# Editing a minibinder against a polymerase nucleotidyl transferase domain-containing protein

The target is a polymerase nucleotidyl transferase domain-containing protein from Eubacteriales, or possibly one domain of it.

Target sequence: MSQNVKIYKENYENLPGRFIEKIEHDIRYLLERDIAGLKRVYLFGSCARGNVRSSSDVDLMVVTEQKISDRALAADIRWSLDEPINGVRTDVVYKNEASEGMQGVFENVVNREKKMILEVLG

Starting binder sequence: SPEEEFEAEEERGWEALDQLYIDMLRTLSILKPFLSPKQEKELFNEMKKIHKAIVKLFMEIVREKRAQQ

Predicted starting complex, target first:
Amino acid sequence: MSQNVKIYKENYENLPGRFIEKIEHDIRYLLERDIAGLKRVYLFGSCARGNVRSSSDVDLMVVTEQKISDRALAADIRWSLDEPINGVRTDVVYKNEASEGMQGVFENVVNREKKMILEVLG
Amino acid sequence: SPEEEFEAEEERGWEALDQLYIDMLRTLSILKPFLSPKQEKELFNEMKKIHKAIVKLFMEIVREKRAQQ
Repeated sequence: MSQNVKIYKENYENLPGRFIEKIEHDIRYLLERDIAGLKRVYLFGSCARGNVRSSSDVDLMVVTEQKISDRALAADIRWSLDEPINGVRTDVVYKNEASEGMQGVFENVVNREKKMILEVLG
Repeated sequence: SPEEEFEAEEERGWEALDQLYIDMLRTLSILKPFLSPKQEKELFNEMKKIHKAIVKLFMEIVREKRAQQ
């Protein structure tokens, strides 16, 4: 399924190369999976803060309009992105538009530091 | 209602399978010092295969139960 998207390279292009490579693969993977209601993807955690270590993961928040109903797809995505590329693994957190703005200690930290890397337009 | 109860039970099932994924990766991390790189990859792939199979079977079970309603 074809989508009109915007990729925000400025939000990750200054990371070490192996993290850039992983993030770009993850974006391509997510777009190819045709996720129903995909709205945007945020980078958070150490990659968003810019203070990655050799053991750091990529942390992605995948936001859909509604909660993902295809649970087999959601599981497959988590397993596929957790597979390392050059030693870099990706953790995926799923949110929908109702839950994205929820408050809490963890959510407040994520909301302050998260950076949009992919946006599905219109 | 019977429909609301079924949906709640189904959701608990999905939550359990989400937790299983988390626990599998936690277990792999704990076991990692005992594993060669090859063994780590093998265990990861086996966990992936098992979890995906269980998710697929649960989807089929739920679909079948709905068709019998």

All structures and outcomes here are computed, not measured, with each effect judged at the interface of a predicted complex.

## M47Y

The M47Y edit, in helix 2 of the binder, is predicted to be tolerated, with no real change from the starting design. Met47 rests against the target's Trp79, and tyrosine does the same. Either a flexible thioether or an aromatic ring apparently serves for this contact. The starting design remains the parent, meaning the best design so far, from which each mutant is made and against which it is judged.

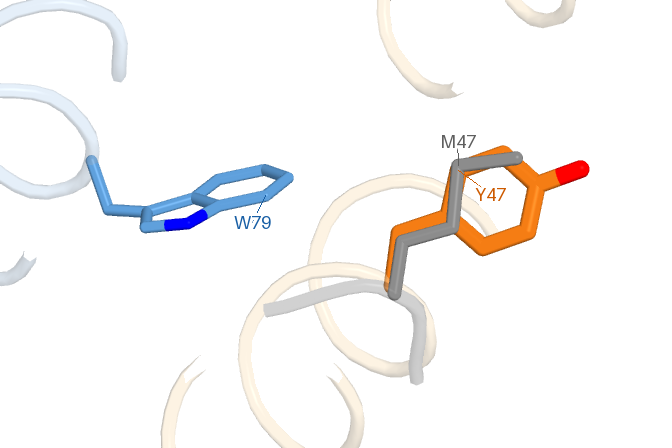
M47Y beside the target's Trp79, with the old side chain in gray, the new one in orange and the target in blue. Dashes in these pictures mark polar contacts in a single prediction; the text goes by what most predictions agree on, which may be fewer bonds.

## E40I

E40I, also in helix 2, leaves the modelled interaction about as strong as before. Glu40 forms a salt bridge with Arg89 on a target strand, whereas isoleucine finds no lasting partner. That ion pair seems to contribute little, as is common when water competes for the charges. The edit is not kept.

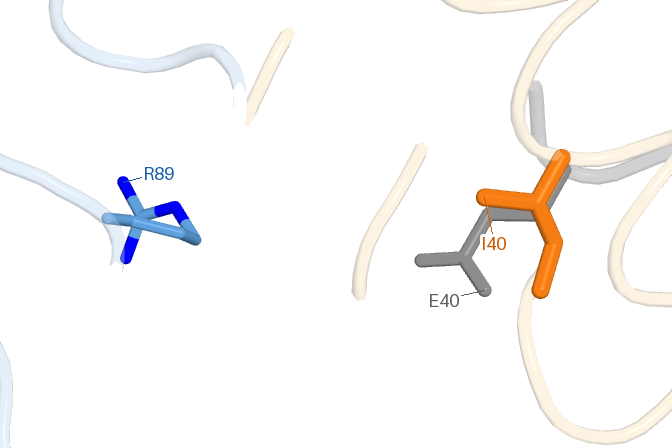
E40I, shown with the target's Arg89.

## H51F

The helix 2 edit H51F is predicted to impair binding. His51 both lies against the target's Trp79 and hydrogen-bonds to it. Phenylalanine retains a flat ring but has no nitrogen for such a bond, which may be the problem. The mutant cannot be placed reliably on the target, so its contacts are unknown, and the parent keeps His51.

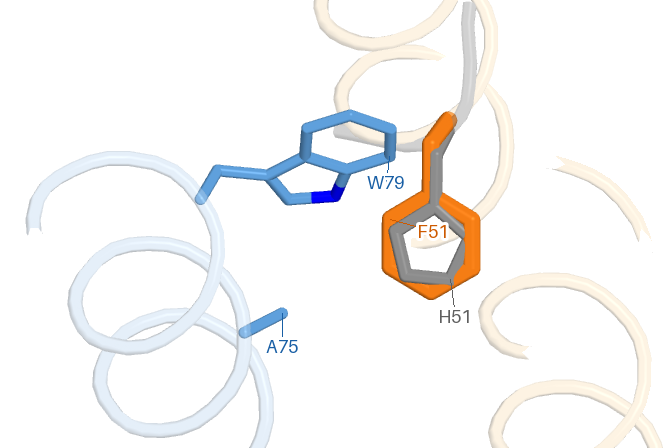
H51F laid onto the parent's pose, with the target's Ala75 and Trp79.

## K48L

With K48L, the mutant comes out behind in the prediction. Lys48 does two jobs from helix 2: its hydrocarbon stem touches the target's Trp79, and its charged tip pairs with Glu83 in a target loop. Leucine is shorter, branched and uncharged. No dependable complex emerges, so lost reach and lost charge are both possible causes. Lysine stays.

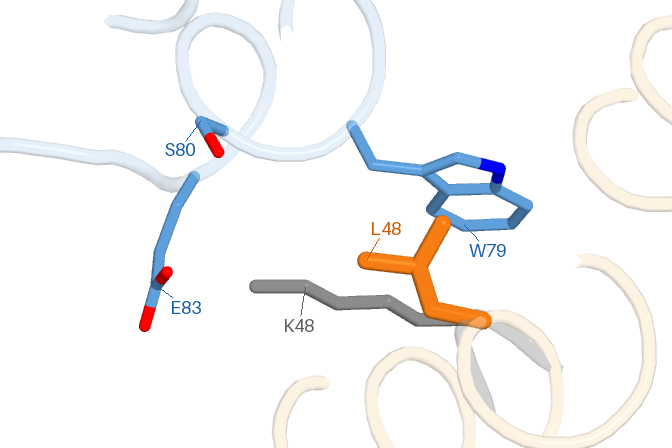
K48L superimposed on the parent's pose, near the target's Trp79, Ser80 and Glu83.

## F44M and K48L

Combining F44M with K48L is computed to be unfavorable. In the parent, Phe44 of helix 2 spreads its ring across the target's Trp79, Asp82 and Glu83, one turn from the binder's Lys48. The mutant's placement is uncertain. Methionine evidently does not rescue K48L, but since that edit already falls behind alone, the effect of F44M remains open. Neither is carried forward.

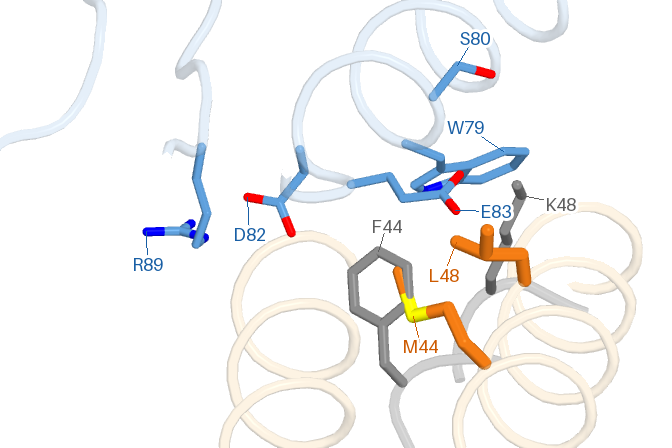
F44M and K48L with the target's Trp79, Ser80, Asp82, Glu83 and Arg89.

## L25F and H51W

The modelled interaction gets weaker when L25F and H51W are made together. Leu25, on helix 1, contacts the target's Trp79 and Asp82, while His51 meets the same tryptophan from helix 2. Larger rings at both positions could crowd it, though the prediction settles on no arrangement that would show this. The blame cannot be divided between the edits, and the parent stands.

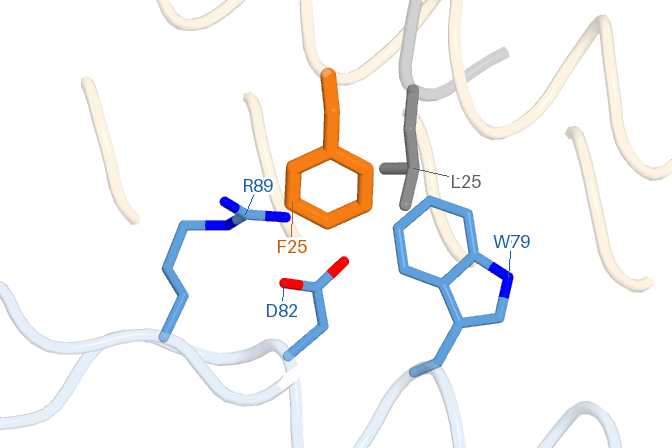
The L25F edit with the target's Trp79, Asp82 and Arg89.

## W14Y and Y21I

Two helix 1 edits, W14Y and Y21I, are jointly predicted to be damaging. Trp14 lies against the target's Arg71. Tyr21 touches the target's Arg78 and Trp79 and hydrogen-bonds to the Arg78 backbone. Both replacements are smaller, and isoleucine has no polar group, so lost surface and a lost bond are plausible explanations. The mutant has no trustworthy bound geometry to confirm either, and it is set aside.

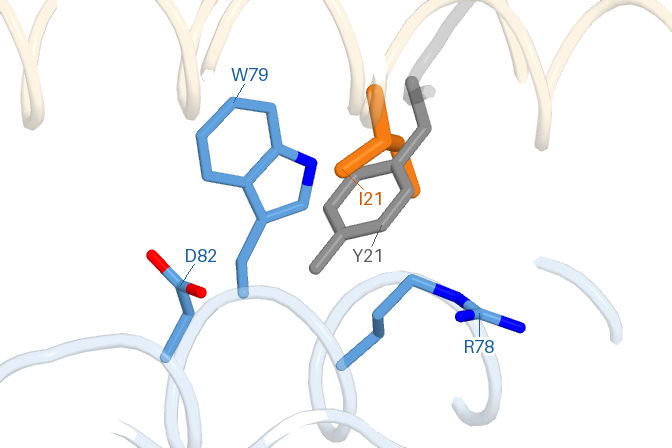
The Y21I edit with the target's Arg78, Trp79 and Asp82.

## D18Y and M47K

The mutant carrying D18Y and M47K falls behind the parent in the prediction. Asp18 on helix 1 normally forms a salt bridge with the target's Arg71, which neutral tyrosine cannot do. Lysine at binder position 47 brings a charge to where methionine meets the target's Trp79. Either change could be costly, and with the docking unresolved they cannot be told apart. Both are dropped.

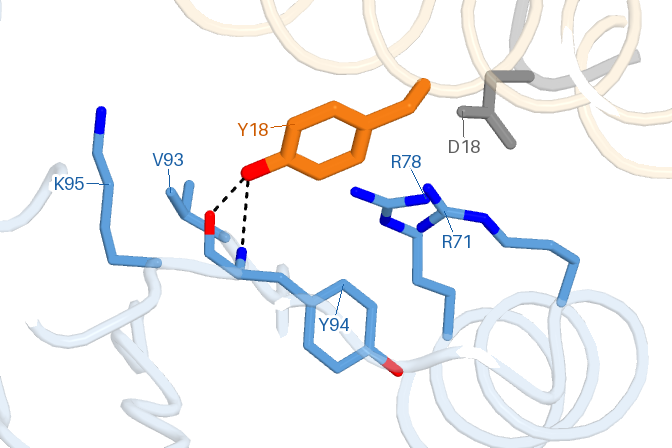
The D18Y edit with the target's Arg71, Arg78, Val93, Tyr94 and Lys95.

## Y21Q and M59Y

Together, Y21Q and M59Y are predicted to improve binding greatly. On helix 1, Tyr21 makes its hydrogen bond to the backbone of the target's Arg78. Gln21 instead bonds to the backbone of the target's Ala75 as well as to Arg78, and it nestles against Ala75, Arg78 and Trp79. The binder's Leu25 also gains contact with Arg78. A slim, flexible amide can both donate and accept hydrogen bonds, which may suit this stretch of target helix better than a rigid phenol.

On helix 2, Met59 touches the target's Ala72, but Tyr59 holds no consistent contact. The contacts thus point toward Gln21, although this pair alone cannot assign the credit. The double mutant becomes the parent.

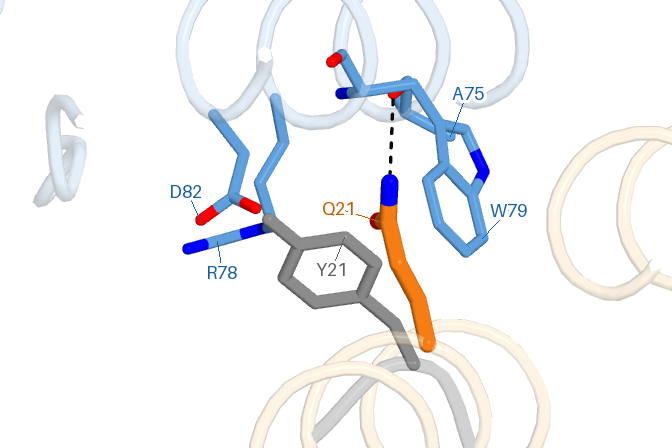
The Y21Q edit with the target's Ala75, Arg78, Trp79 and Asp82.

## Y59M

Y59M restores the original residue near the end of helix 2, and the modelled interaction gets stronger. Where tyrosine has no stable partner, methionine again reaches the target's Ala72. A pliable nonpolar chain probably fits against that small methyl group more easily than a ring does.

This mutant becomes the parent. It differs from the starting design only by Y21Q, which isolates glutamine as the source of the large predicted gain. A favorable pair of edits can therefore conceal an unfavorable member.

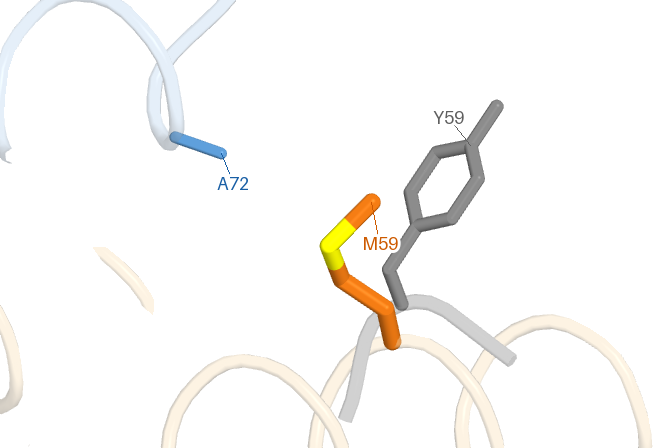
Y59M next to the target's Ala72.

## W14Y

Made alone on the new parent, W14Y is predicted to be severely damaging. Tyr14 still meets the target's Arg71, as Trp14 does, but the broader indole probably offers arginine more surface and a better cation–π partner. Farther away, the binder's Lys32 comes close to the like-charged Arg89 of the target, while the binder's Glu40 regains its salt bridge to that arginine. These changes hint at a shift in how the binder sits, though they do not clearly explain so large a loss. Trp14 is retained.

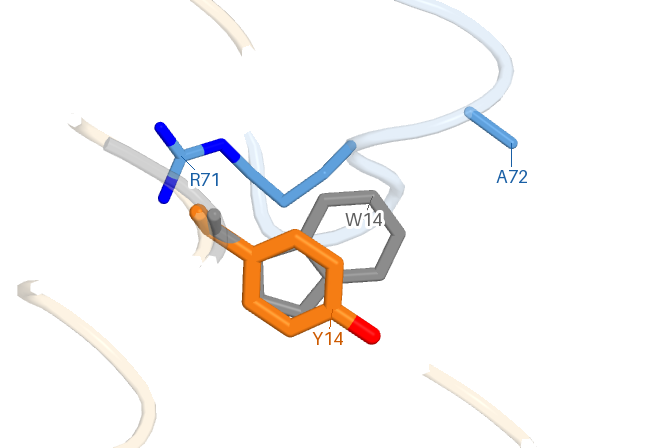
W14Y with the target's Arg71 and Ala72.

## S29A

S29A is computed to be essentially neutral. Neither serine nor alanine at this helix 1 position keeps up any contact with the target. Alanine generally favors helices more than serine does, but no advantage shows at the interface, and the parent is unchanged.

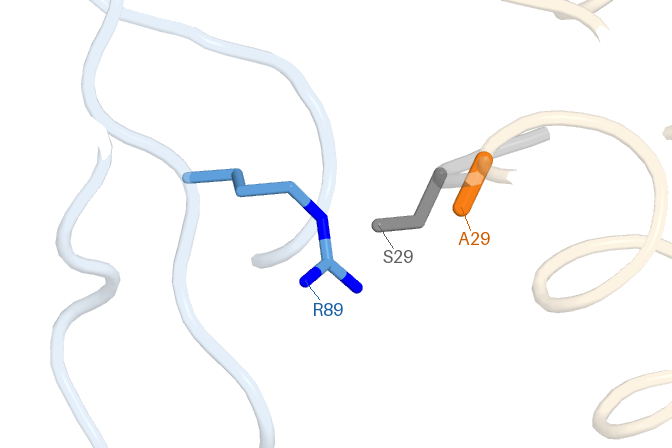
S29A, shown with the target's Arg89.

## H51V

The H51V mutant comes out far behind in the prediction. Valine still touches the target's Trp79 but cannot reproduce histidine's hydrogen bond. The effect spreads to helix 1, where Gln21 now hydrogen-bonds to Trp79, loses its close packing against that ring, and gives up its bonds to the target's Arg78 and Ala75 backbone. One reading is that His51 satisfies the tryptophan's polar group and so leaves Gln21 free for its other partners. The parent keeps histidine.

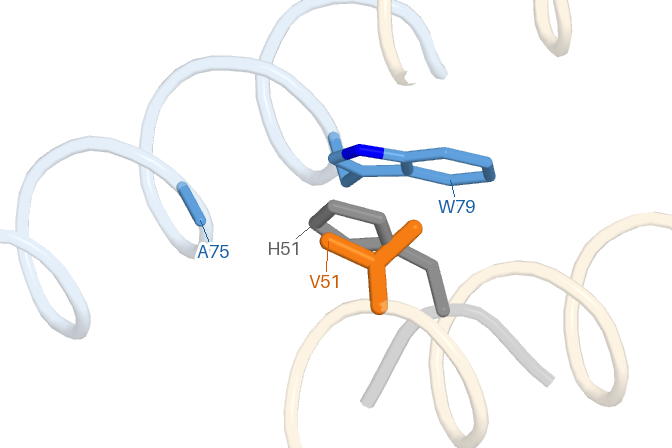
H51V with the target's Ala75 and Trp79.

## D18Y and H51M

Pairing D18Y with H51M is predicted to impair binding sharply. The edits remove the carboxylate that pairs with the target's Arg71 and the imidazole that bonds to the target's Trp79. The model finds no convincing way to seat this mutant, which is discarded. The result agrees with the other His51 replacements, but D18Y has no single mutant to reveal its own cost.

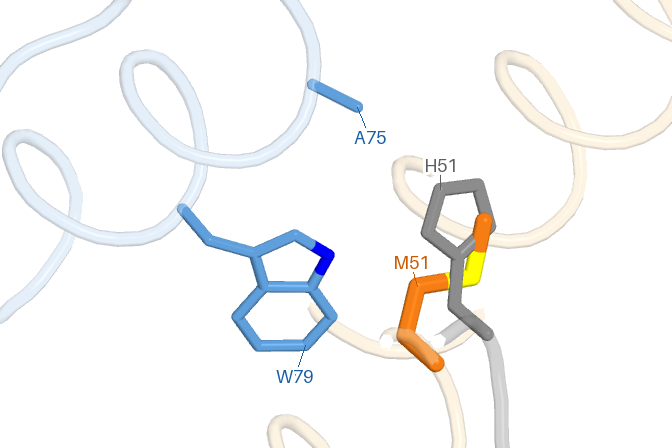
The H51M edit with the target's Ala75 and Trp79.

## Q21Y and H51W

The modelled interaction becomes much weaker with Q21Y and H51W. In the parent, Gln21 hydrogen-bonds to the target's Ala75 and Arg78, and His51 to the neighboring Trp79. The mutant's orientation is too uncertain for new contacts to be read. Returning to tyrosine undoes the earlier gain, and a bulky tryptophan may add crowding, though its share is unknown. Neither edit is adopted.

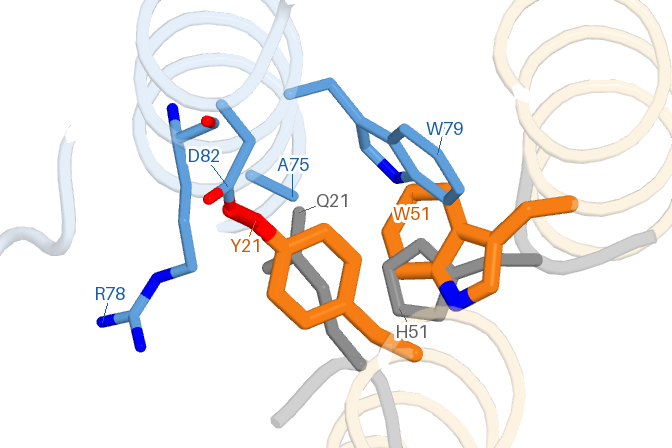
Q21Y and H51W with the target's Ala75, Arg78, Trp79 and Asp82.

## E42Q

E42Q comes out level with the parent in the prediction. This helix 2 position does not steadily engage the target as either glutamate or glutamine, which is presumably why removing its charge matters so little. The parent continues with Glu42.

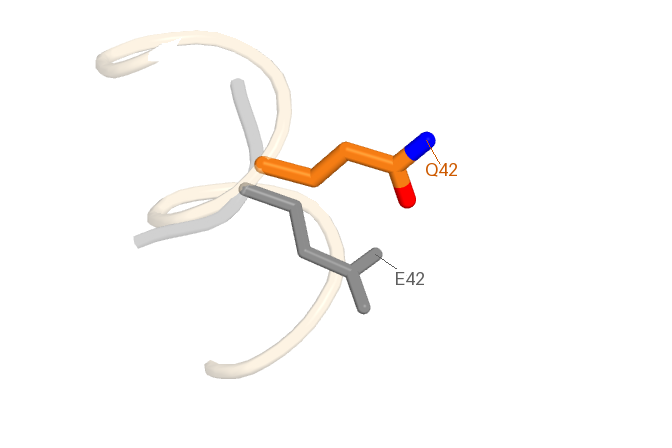
E42Q, with no target residue near enough to be drawn.

## I22V and F44Y

The combination of I22V and F44Y is computed to be unfavorable. Ile22 on helix 1 leans on the target's Arg78, which the shorter valine only grazes. On helix 2, Tyr44 stays against the target's Trp79 and adds a hydrogen bond to its backbone, but loses the contacts that Phe44 makes with the target's Asp82 and Glu83. The new bond apparently fails to repay the lost packing, although either edit could be responsible. The parent stays as it is.

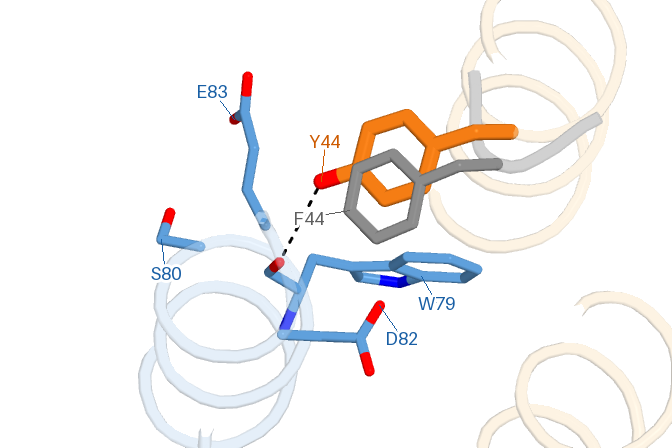
The F44Y edit with the target's Trp79, Ser80, Asp82 and Glu83.

## Q21Y and K48V

Q21Y with K48V is predicted to be highly damaging. Tyrosine again displaces the amide that bonds to the target's Ala75 and Arg78. In this parent, Lys48 lies along the target's Trp79 without a steady salt bridge, and valine, which is short and a poor helix former, may be unable to replace that contact. No reliable complex is obtained, and Q21Y could explain much of the loss by itself. Both edits are rejected.

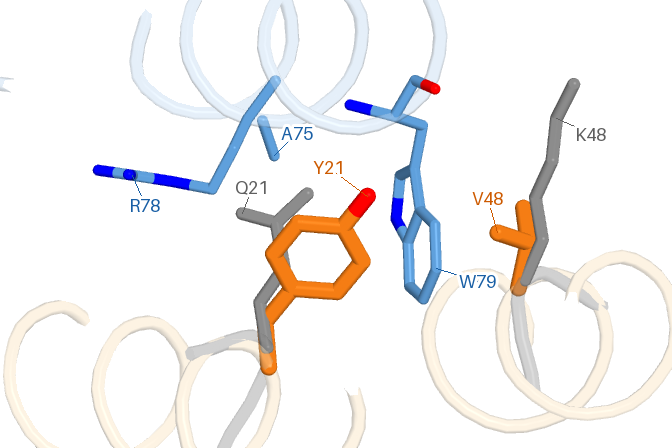
Q21Y and K48V overlaid on the parent's pose, with the target's Ala75, Arg78 and Trp79.

## The best design

The highest-ranked design is the starting binder with the single edit Y21Q. It comes out far ahead of the start in the prediction, and its interface is modelled with confidence.

Final binder sequence: SPEEEFEAEEERGWEALDQLQIDMLRTLSILKPFLSPKQEKELFNEMKKIHKAIVKLFMEIVREKRAQQ

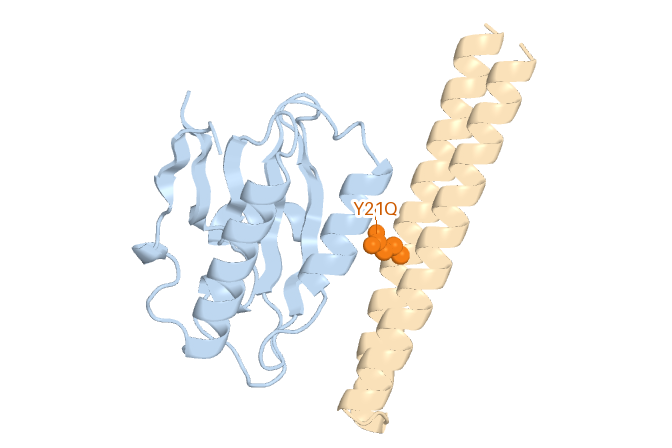
The whole final complex, with the target in pale blue, the binder in pale orange and the side chain changed by Y21Q as orange spheres.

## What this target wants from a binder

The predictions favor a binder that surrounds the target's Trp79 with both helices, using Gln21, Met24, Leu25, Phe44, Met47, Lys48 and His51. Within this cluster, the clearest preferences are polar. Glutamine at position 21, bonding to the target's Arg78 and Ala75 backbone, is strongly preferred over tyrosine. Histidine at 51 bonds to Trp79, and neither phenylalanine nor valine substitutes for it. Position 48 favors the long lysine over leucine, while 47 accepts methionine or tyrosine.

Toward the other end of the target helix, the predictions favor the large ring of the binder's Trp14 against the target's Arg71, with the binder's Glu11 and Asp18 supplying opposite charges. Flexible, nonpolar Met59 suits the target's Ala72. The binder's Lys52 also pairs with the target's Asp76, though no mutant tests it.

The edits to avoid are those that shrink the ring at 14, put tyrosine at 21 or 59, or replace His51 or Lys48 with nonpolar residues. Keeping the binder's Asp18, Ile22, Leu25 and Phe44 is prudent, but rests only on double mutants. Binder positions 29, 40 and 42 tolerate the edits tried and appear to offer the most freedom.